# Side-chain swaps in an antibody Fv against an archaeal DUF1653 protein

The site on this archaeal DUF1653 domain-containing protein posed a mixed chemical problem. Nonpolar side chains lay among charged ones, beside a tail rich in proline and glycine, so a binder had to cover greasy surface while satisfying polar groups. All structures and effects on binding were computed, and none was measured.

Target sequence: MEEIKRGIYRDYKGALYMVICVAKYSENLEELVVYKATIGDWNIWAKPKCKFLEEIAVNGKKVPRYKYDGPIPGSR

Starting Fv: VH: QVQLVQSGSELKKPGASVKVSCKASEYTFTDESMNWVKQAPGQGFEWMGWINTESGNPTYAQGFTGRFVFSLDTSVSTAYLQISSLKAEDTATYYCANMVYYAFAYWGQGTTVTVSS VL: DVVMTQTPPSLPVNPGEPASISCRSSQSLTDILGDTYLHWYLQKPGQSPQLLIYKASNGFSGVPDRFSGSGSGTDFTLKISWVEAEDVGVYFCSQSMQFPFTFGGGTKLEIK

Modelled complex:
């Protein structure tokens, strides 16, 4: 099972998202990726790990929904 | 101690281009993104964006998505800011900076670009 | 964008006296985990900025203890317990919680 790296991810349109942590949903122990959008969004969101890691079809090709781009700047 | 050393100040005509360098030392260059910050004369600071020093992927703040290009030469631990089609409003001091603790902890000495007819 | 508003814009102070600078953000800079993304810088005349305080209240390495920061949410204060001649310059707050990262307009500290 691949671990989710904390950091900056890009979707296929180039939008940036920051993954803060991975949490467990207490009702069923499903892992949730906790993240926020980098543009125009103050809110913190959660998405099932399998949905975060999924591939999507873009112009007939399967690409990752979110691609890791590196650590959050200054997070050390 | 982290050091960021920038290229010298430049006097340019409108329509010209400039390329500012920022040489990093005393840390692993690819461990930290390089940010660029603009300070117009007598003004505050405007974050221009960063470049991921491992991947080379730039991120530009809105307003800096056109004539501004971030690039790298990792073999000499150097980041670059190129500004094309220079305008009078590009007159400013440009800083490279590293973030630590989510703050701009280390700054280059600044490169003043003056655009005048 | 998060707007950072500093007051006062100019602050004349006698040497040895305290100083206080205010920064207000248009949105909370404190996240759900309690971390605060507000920072203070000093730009001395003719120099690049230097980091003084990170995450609202933490002194950066080499910064004298007479500089302290406080606040959370949208209201923040930088205090200098006593002002020395080398403290002259422009003080800026900044936020790094949301892109684009933004800075306050500055407070110019001057010796009377």

Numbering is sequential along each chain. Binder residues are marked VH or VL, and all others belong to the target. Each round was compared with the parent sequence, the best design up to that point.

## VH loops and the target's tail

Round 1 put tyrosine in place of both VH Glu32 and VH Pro58, and asparagine in place of VL Ser28. The glutamate had formed a salt bridge with Arg76, the proline backbone had hydrogen-bonded to Arg10, and the serine had no stable contact. The variant scored below the parent sequence. It could not be placed reliably on the target, leaving the cause unresolved.

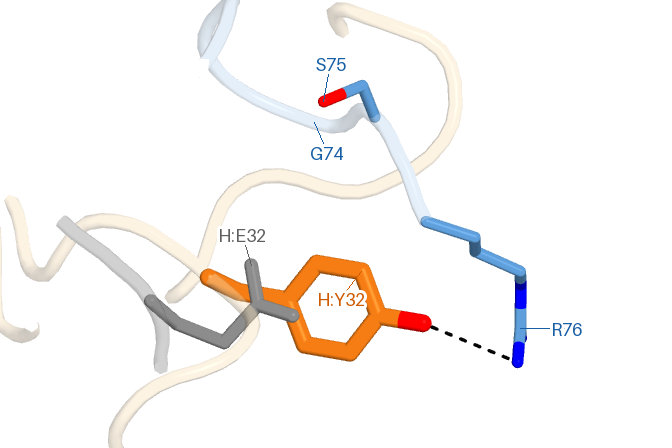
Tyrosine in place of VH Glu32 near Gly74, Ser75 and Arg76, with the old side chain gray, the new one orange and target residues blue. These views use one predicted model apiece and draw its polar contacts as dashes; the text counts only contacts that most of the models share.

Round 2 again tried tyrosine in place of VH Glu32, now with aspartate in place of VH Tyr101, whose backbone had bonded to that of Gly74. Predicted affinity was lower. The pose was again uncertain, and the shared swap was only a suspect.

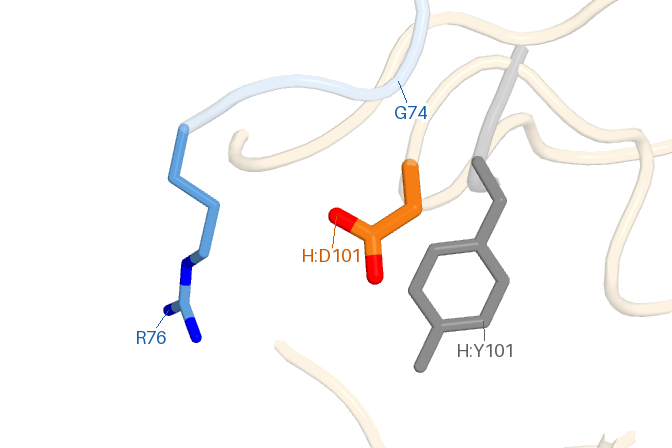
Aspartate in place of VH Tyr101, with Gly74 and Arg76.

In round 3, glutamate went in place of VH Asn57, a hydrogen-bond partner of Asp69, and leucine in place of VH Tyr102. That tyrosine had lain against Ile72, Gly74 and Ser75, with a backbone bond to Gly74. Computed binding went down. No dependable pose emerged, although repulsion between the glutamate and Asp69 was plausible.

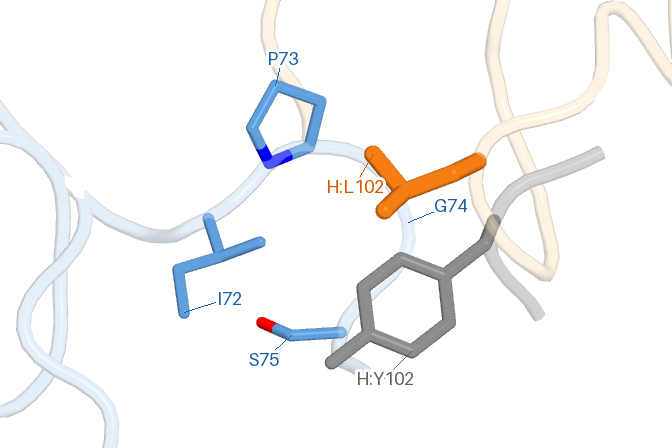
Leucine in place of VH Tyr102, with target residues Ile72 to Ser75.

## CDR-H2 and CDR-L1

Round 4 introduced tyrosine in place of VH Asn52, which had only grazed Asp69 and Gly70, and phenylalanine in place of VL Leu33, which had no persistent contact. The pair was predicted to strengthen binding greatly and entered the parent sequence. VH Tyr52 covered Asp69, Gly70 and Pro71 and hydrogen-bonded to the Pro71 backbone, while VL Phe33 packed against Ile20 and Cys21. Both rings probably reached surface that the smaller residues had missed, though their contributions were not separated.

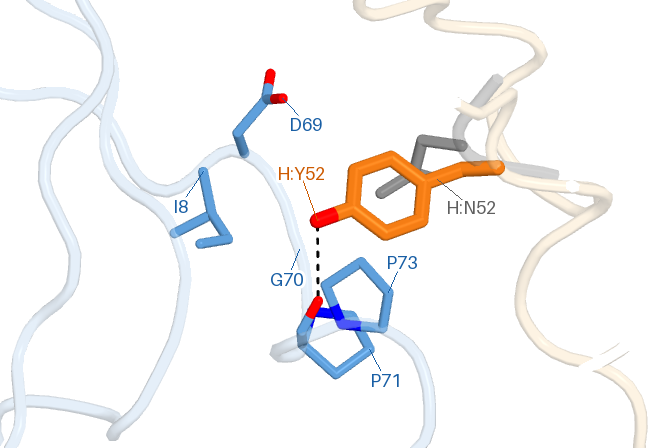
Tyrosine in place of VH Asn52, with Asp69, Gly70 and Pro71.

Round 5 put asparagine back in place of VH Tyr52, the ring over Pro71, and lysine in place of VH Tyr101, the backbone partner of Gly74. This design scored below the parent sequence. The asparagine bonded to the Asp69 backbone, and the lysine made backbone bonds with Gly74 and Arg76. These apparently did not make up for the missing rings.

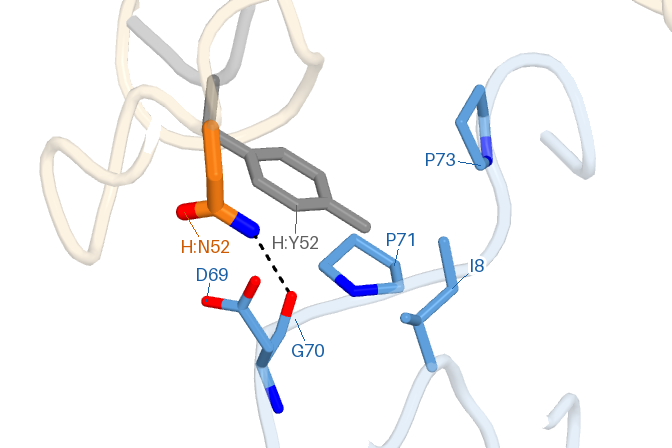
Asparagine in place of VH Tyr52, with Asp69, Gly70 and Pro71.

## The VL face and neighboring VH loops

Round 6 used alanine in place of both VL Tyr37 and VL Gln98, and tyrosine in place of VL Phe99. VL Tyr37 had made no regular contact, VL Gln98 had touched Trp42, and VL Phe99 had rested on Ile8, Met18 and Thr38. Predicted affinity fell. VL Ala98 still touched Trp42, and VL Tyr99 packed and backbone-bonded with Thr38 but left Ile8 and Met18. The added hydroxyl may have suited that nonpolar patch poorly, though either alanine could have contributed.

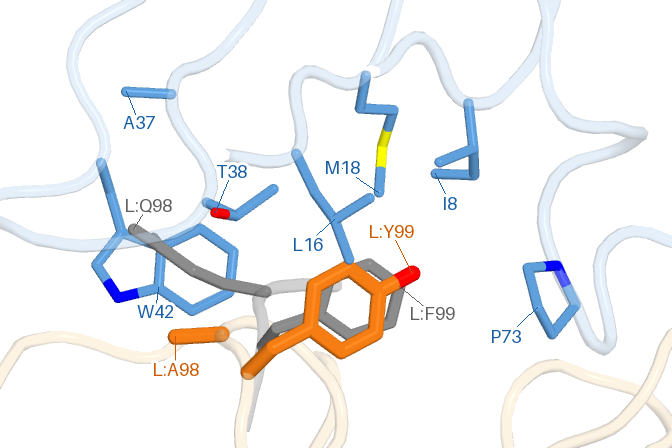
Tyrosine in place of VL Phe99 and alanine in place of VL Gln98, with Ile8, Met18, Thr38 and Trp42.

Round 7 combined leucine in place of VH Tyr101, glutamate in place of VH Tyr102 and tyrosine in place of VL Phe33. The old VH pair had held the tail at Gly74, and the phenylalanine had covered Ile20 and Cys21. Computed binding dropped sharply. Both backbone bonds to Gly74 survived, but VH Glu102 packed only on Ser75, VL Tyr33 touched only Ile20, and VL Met97 lost a backbone bond to Lys36. Backbone pairing evidently needed side-chain packing alongside it.

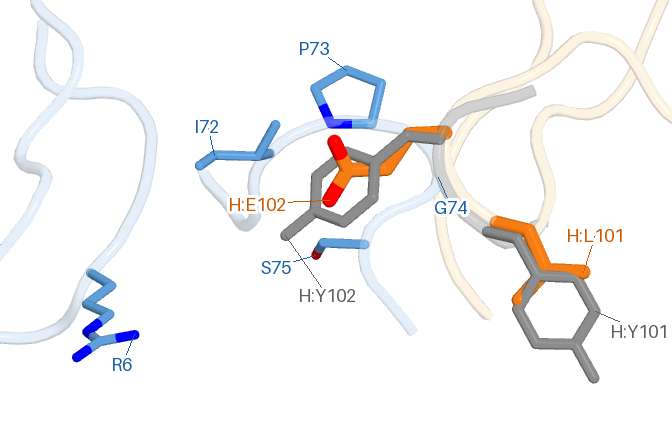
Glutamate in place of VH Tyr102 and leucine in place of VH Tyr101, with target residues Ile72 to Ser75.

Round 8 tested aspartate in place of VH Glu32, valine in place of VL Phe33 and tryptophan in place of VL Met97. The old residues had engaged Arg76, Ile20 with Cys21, and Lys36, respectively. Predicted affinity was essentially unchanged, and the parent sequence stayed. The shorter residues lost their contacts, while VL Trp97 kept the backbone bond to Lys36 and added packing there. VL Gln98 and VL Phe99 also gained contacts, so gains may have offset losses.

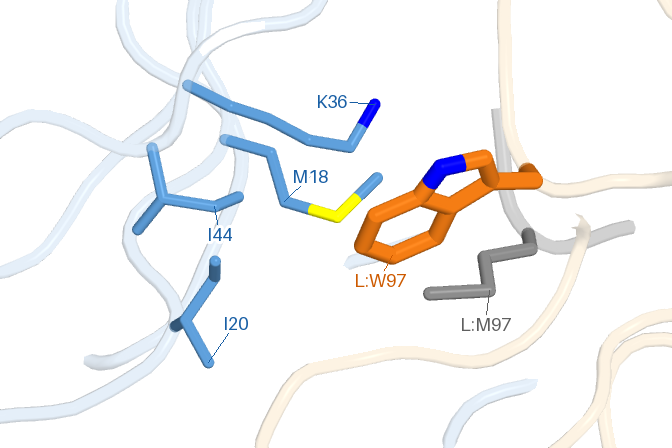
Tryptophan in place of VL Met97, with Met18, Ile20, Lys36 and Ile44.

Round 9 brought asparagine in place of VH Ser55, valine in place of VH Thr59 and tryptophan in place of VL Gln27. The serine had lacked a steady partner, the threonine had bonded to Arg10 and touched Leu16, and the glutamine had lain on Trp42. The variant scored above the parent sequence, and all three swaps were carried forward. VH Asn55 bonded to the Asp69 backbone, VH Val59 kept Leu16 while the VH Pro58 backbone took up Arg10, and VL Trp27 packed on Trp42. The added bonds or a better nonpolar fit could each have helped.

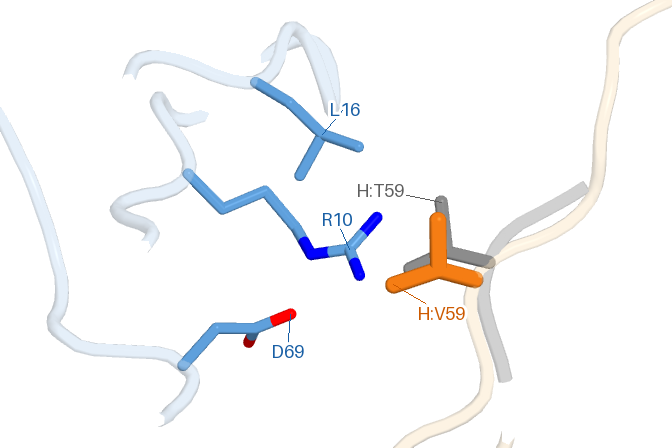
Valine in place of VH Thr59, with Arg10, Leu16 and Asp69.

## CDR-H3, CDR-H1 and CDR-L3

Round 10 made one swap, leucine in place of VH Tyr102, the ring against Ile72, Gly74 and Ser75. It was predicted to weaken binding greatly. The leucine touched Ile39 instead of the tail, and VL contacts with Trp42 and Ile20 shifted or disappeared. The broad ring therefore seemed to help seat the whole Fv.

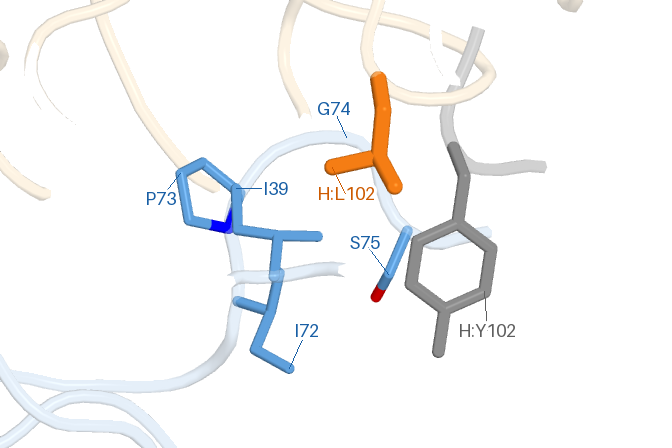
Leucine in place of VH Tyr102, with Ile39 and target residues Ile72 to Ser75.

Round 11 put isoleucine in place of VH Phe29, which had no lasting target contact. Computed binding held level. The isoleucine also stayed clear of the target, and a regained salt bridge between VH Glu32 and Arg76 brought no evident benefit.

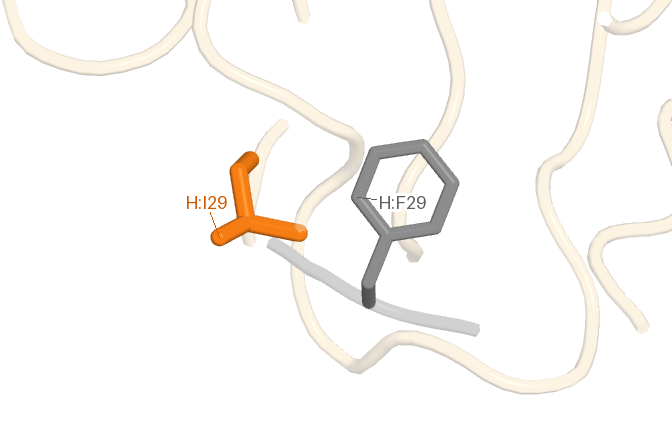
Isoleucine in place of VH Phe29, with the old binder laid onto the new pose and no target residue close enough to draw.

In round 12, methionine went in place of VL Phe99, then touching Ile8 and Thr38. The two designs scored about the same. Methionine packed on Leu16 and Thr38 while VH Trp50 picked up Ile8, suggesting that a flexible nonpolar chain could also serve here.

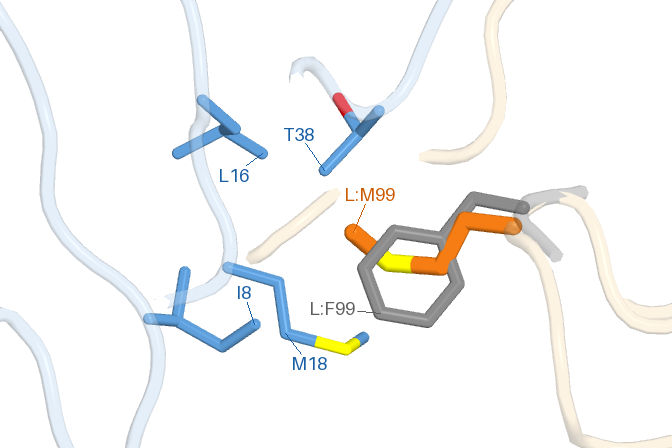
Methionine in place of VL Phe99, with Ile8, Leu16, Met18 and Thr38.

## CDR-H2 and its surroundings

Round 13 tried isoleucine in place of VH Pro58, whose backbone had bonded to Arg10. Predicted affinity barely moved. The bond persisted, presumably because it did not require a particular side chain.

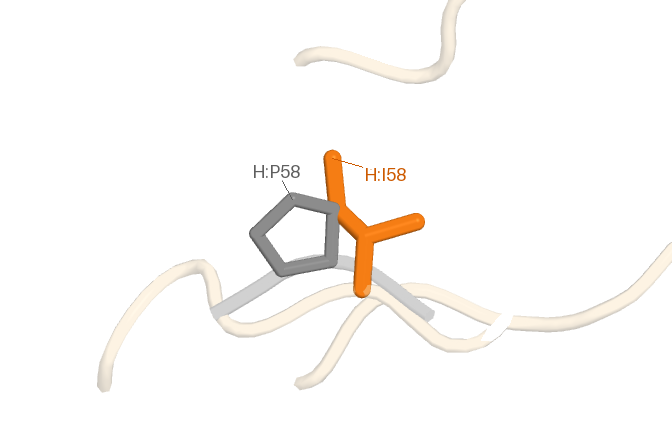
Isoleucine in place of VH Pro58, with no target residue close enough to draw.

Round 14 placed tyrosine in place of VH Phe29, still off the interface. Computed binding was similar. The tyrosine found no stable partner either, although nearby VH Glu32 now met Pro73 and Gly74. None of the swaps from rounds 11 to 14 was kept.

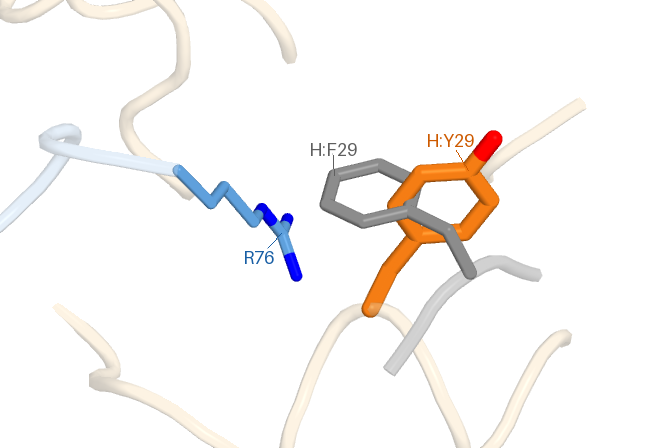
Tyrosine in place of VH Phe29, with Arg76.

Round 15 paired leucine in place of VH Tyr52 with methionine in place of VL Phe33. The tyrosine had spanned Asp69 to Pro71 with bonds to the target backbone, and the phenylalanine had touched Ile20. The variant scored far below the parent sequence. With no trustworthy pose, the cause remained uncertain, but leucine could offer neither a flat ring nor a hydroxyl.

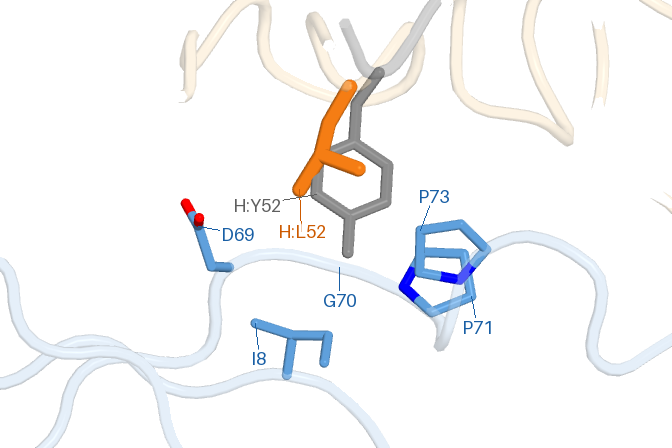
Leucine in place of VH Tyr52, with Asp69, Gly70 and Pro71.

Round 16 restored serine in place of VH Asn55, which had bonded to the Asp69 backbone, and retried leucine in place of VH Tyr102, the ring on the tail. Predicted affinity was much lower. The serine only brushed Asp69, and the leucine kept Gly74 and Ser75 but missed Ile72. Given round 10, the leucine alone could have explained the drop.

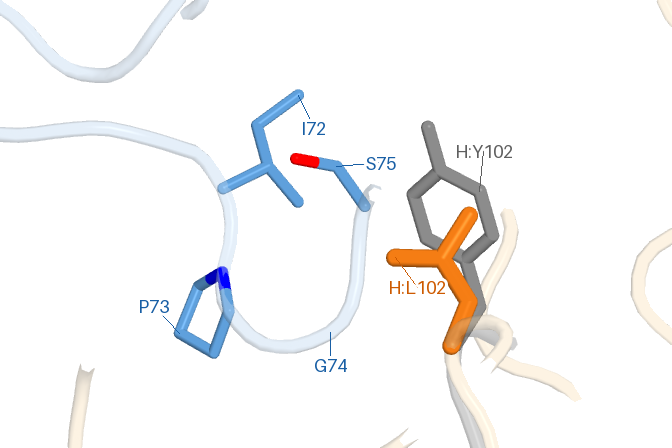
Leucine in place of VH Tyr102, with target residues Ile72 to Ser75.

Round 17 put tyrosine in place of VH Trp50, which had packed on Pro73. Computed binding went up, and the swap was kept. The tyrosine retained that contact, VL Phe99 and VL Phe101 joined it on Pro73, and VH Asn57 gained a bond to the Asp69 backbone. The smaller ring may have let both chains close around the proline.

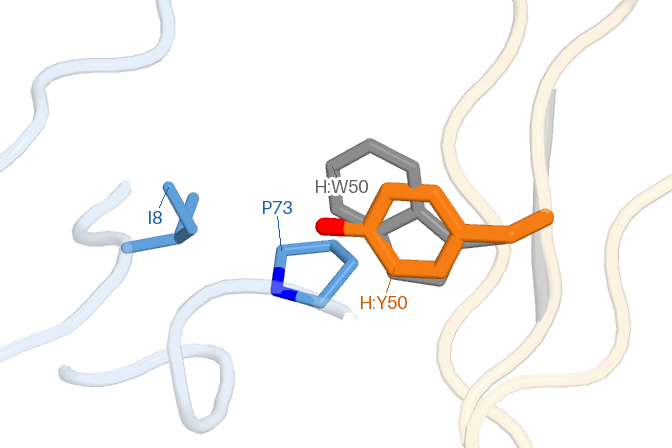
Tyrosine in place of VH Trp50, with Ile8 and Pro73.

## The assembled interface

The round 17 design was the best overall and scored far above the start, with a confidently modelled interface. It carried VH Tyr50, Tyr52, Asn55 and Val59, and VL Trp27 and Phe33.

Final Fv: VH: QVQLVQSGSELKKPGASVKVSCKASEYTFTDESMNWVKQAPGQGFEWMGYIYTENGNPVYAQGFTGRFVFSLDTSVSTAYLQISSLKAEDTATYYCANMVYYAFAYWGQGTTVTVSS VL: DVVMTQTPPSLPVNPGEPASISCRSSWSLTDIFGDTYLHWYLQKPGQSPQLLIYKASNGFSGVPDRFSGSGSGTDFTLKISWVEAEDVGVYFCSQSMQFPFTFGGGTKLEIK

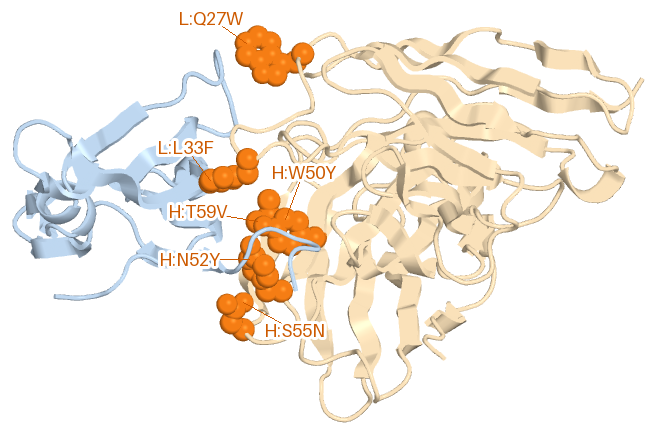
The final complex, with the target pale blue, the binder pale orange and side chains that differ from the start as orange spheres.

The predictions favored aromatic rings along the target's tail: VH Tyr102 against Ile72 to Ser75, VH Tyr52 over Asp69 to Pro71, and tyrosine rather than tryptophan at VH 50 on Pro73. Backbone bonds to Gly74 and neutral amides at VH 55 and 57, facing Asp69, completed this region. The favored designs also set nonpolar residues against Leu16 (VH Val59), Trp42 (VL Trp27), Ile20 (VL Phe33) and Thr38 (VL Phe99, or methionine), though the first three were only changed alongside other swaps.

VH 29 and 58 tolerated the single swaps tried, and the final design did without the Arg76 salt bridge. The clearest change to avoid was replacing VH Tyr102. On evidence from combined swaps only, the predictions also disfavored nonaromatic residues at VH 52, replacements for VH Tyr101, tyrosine at VH 32 and an acid facing Asp69.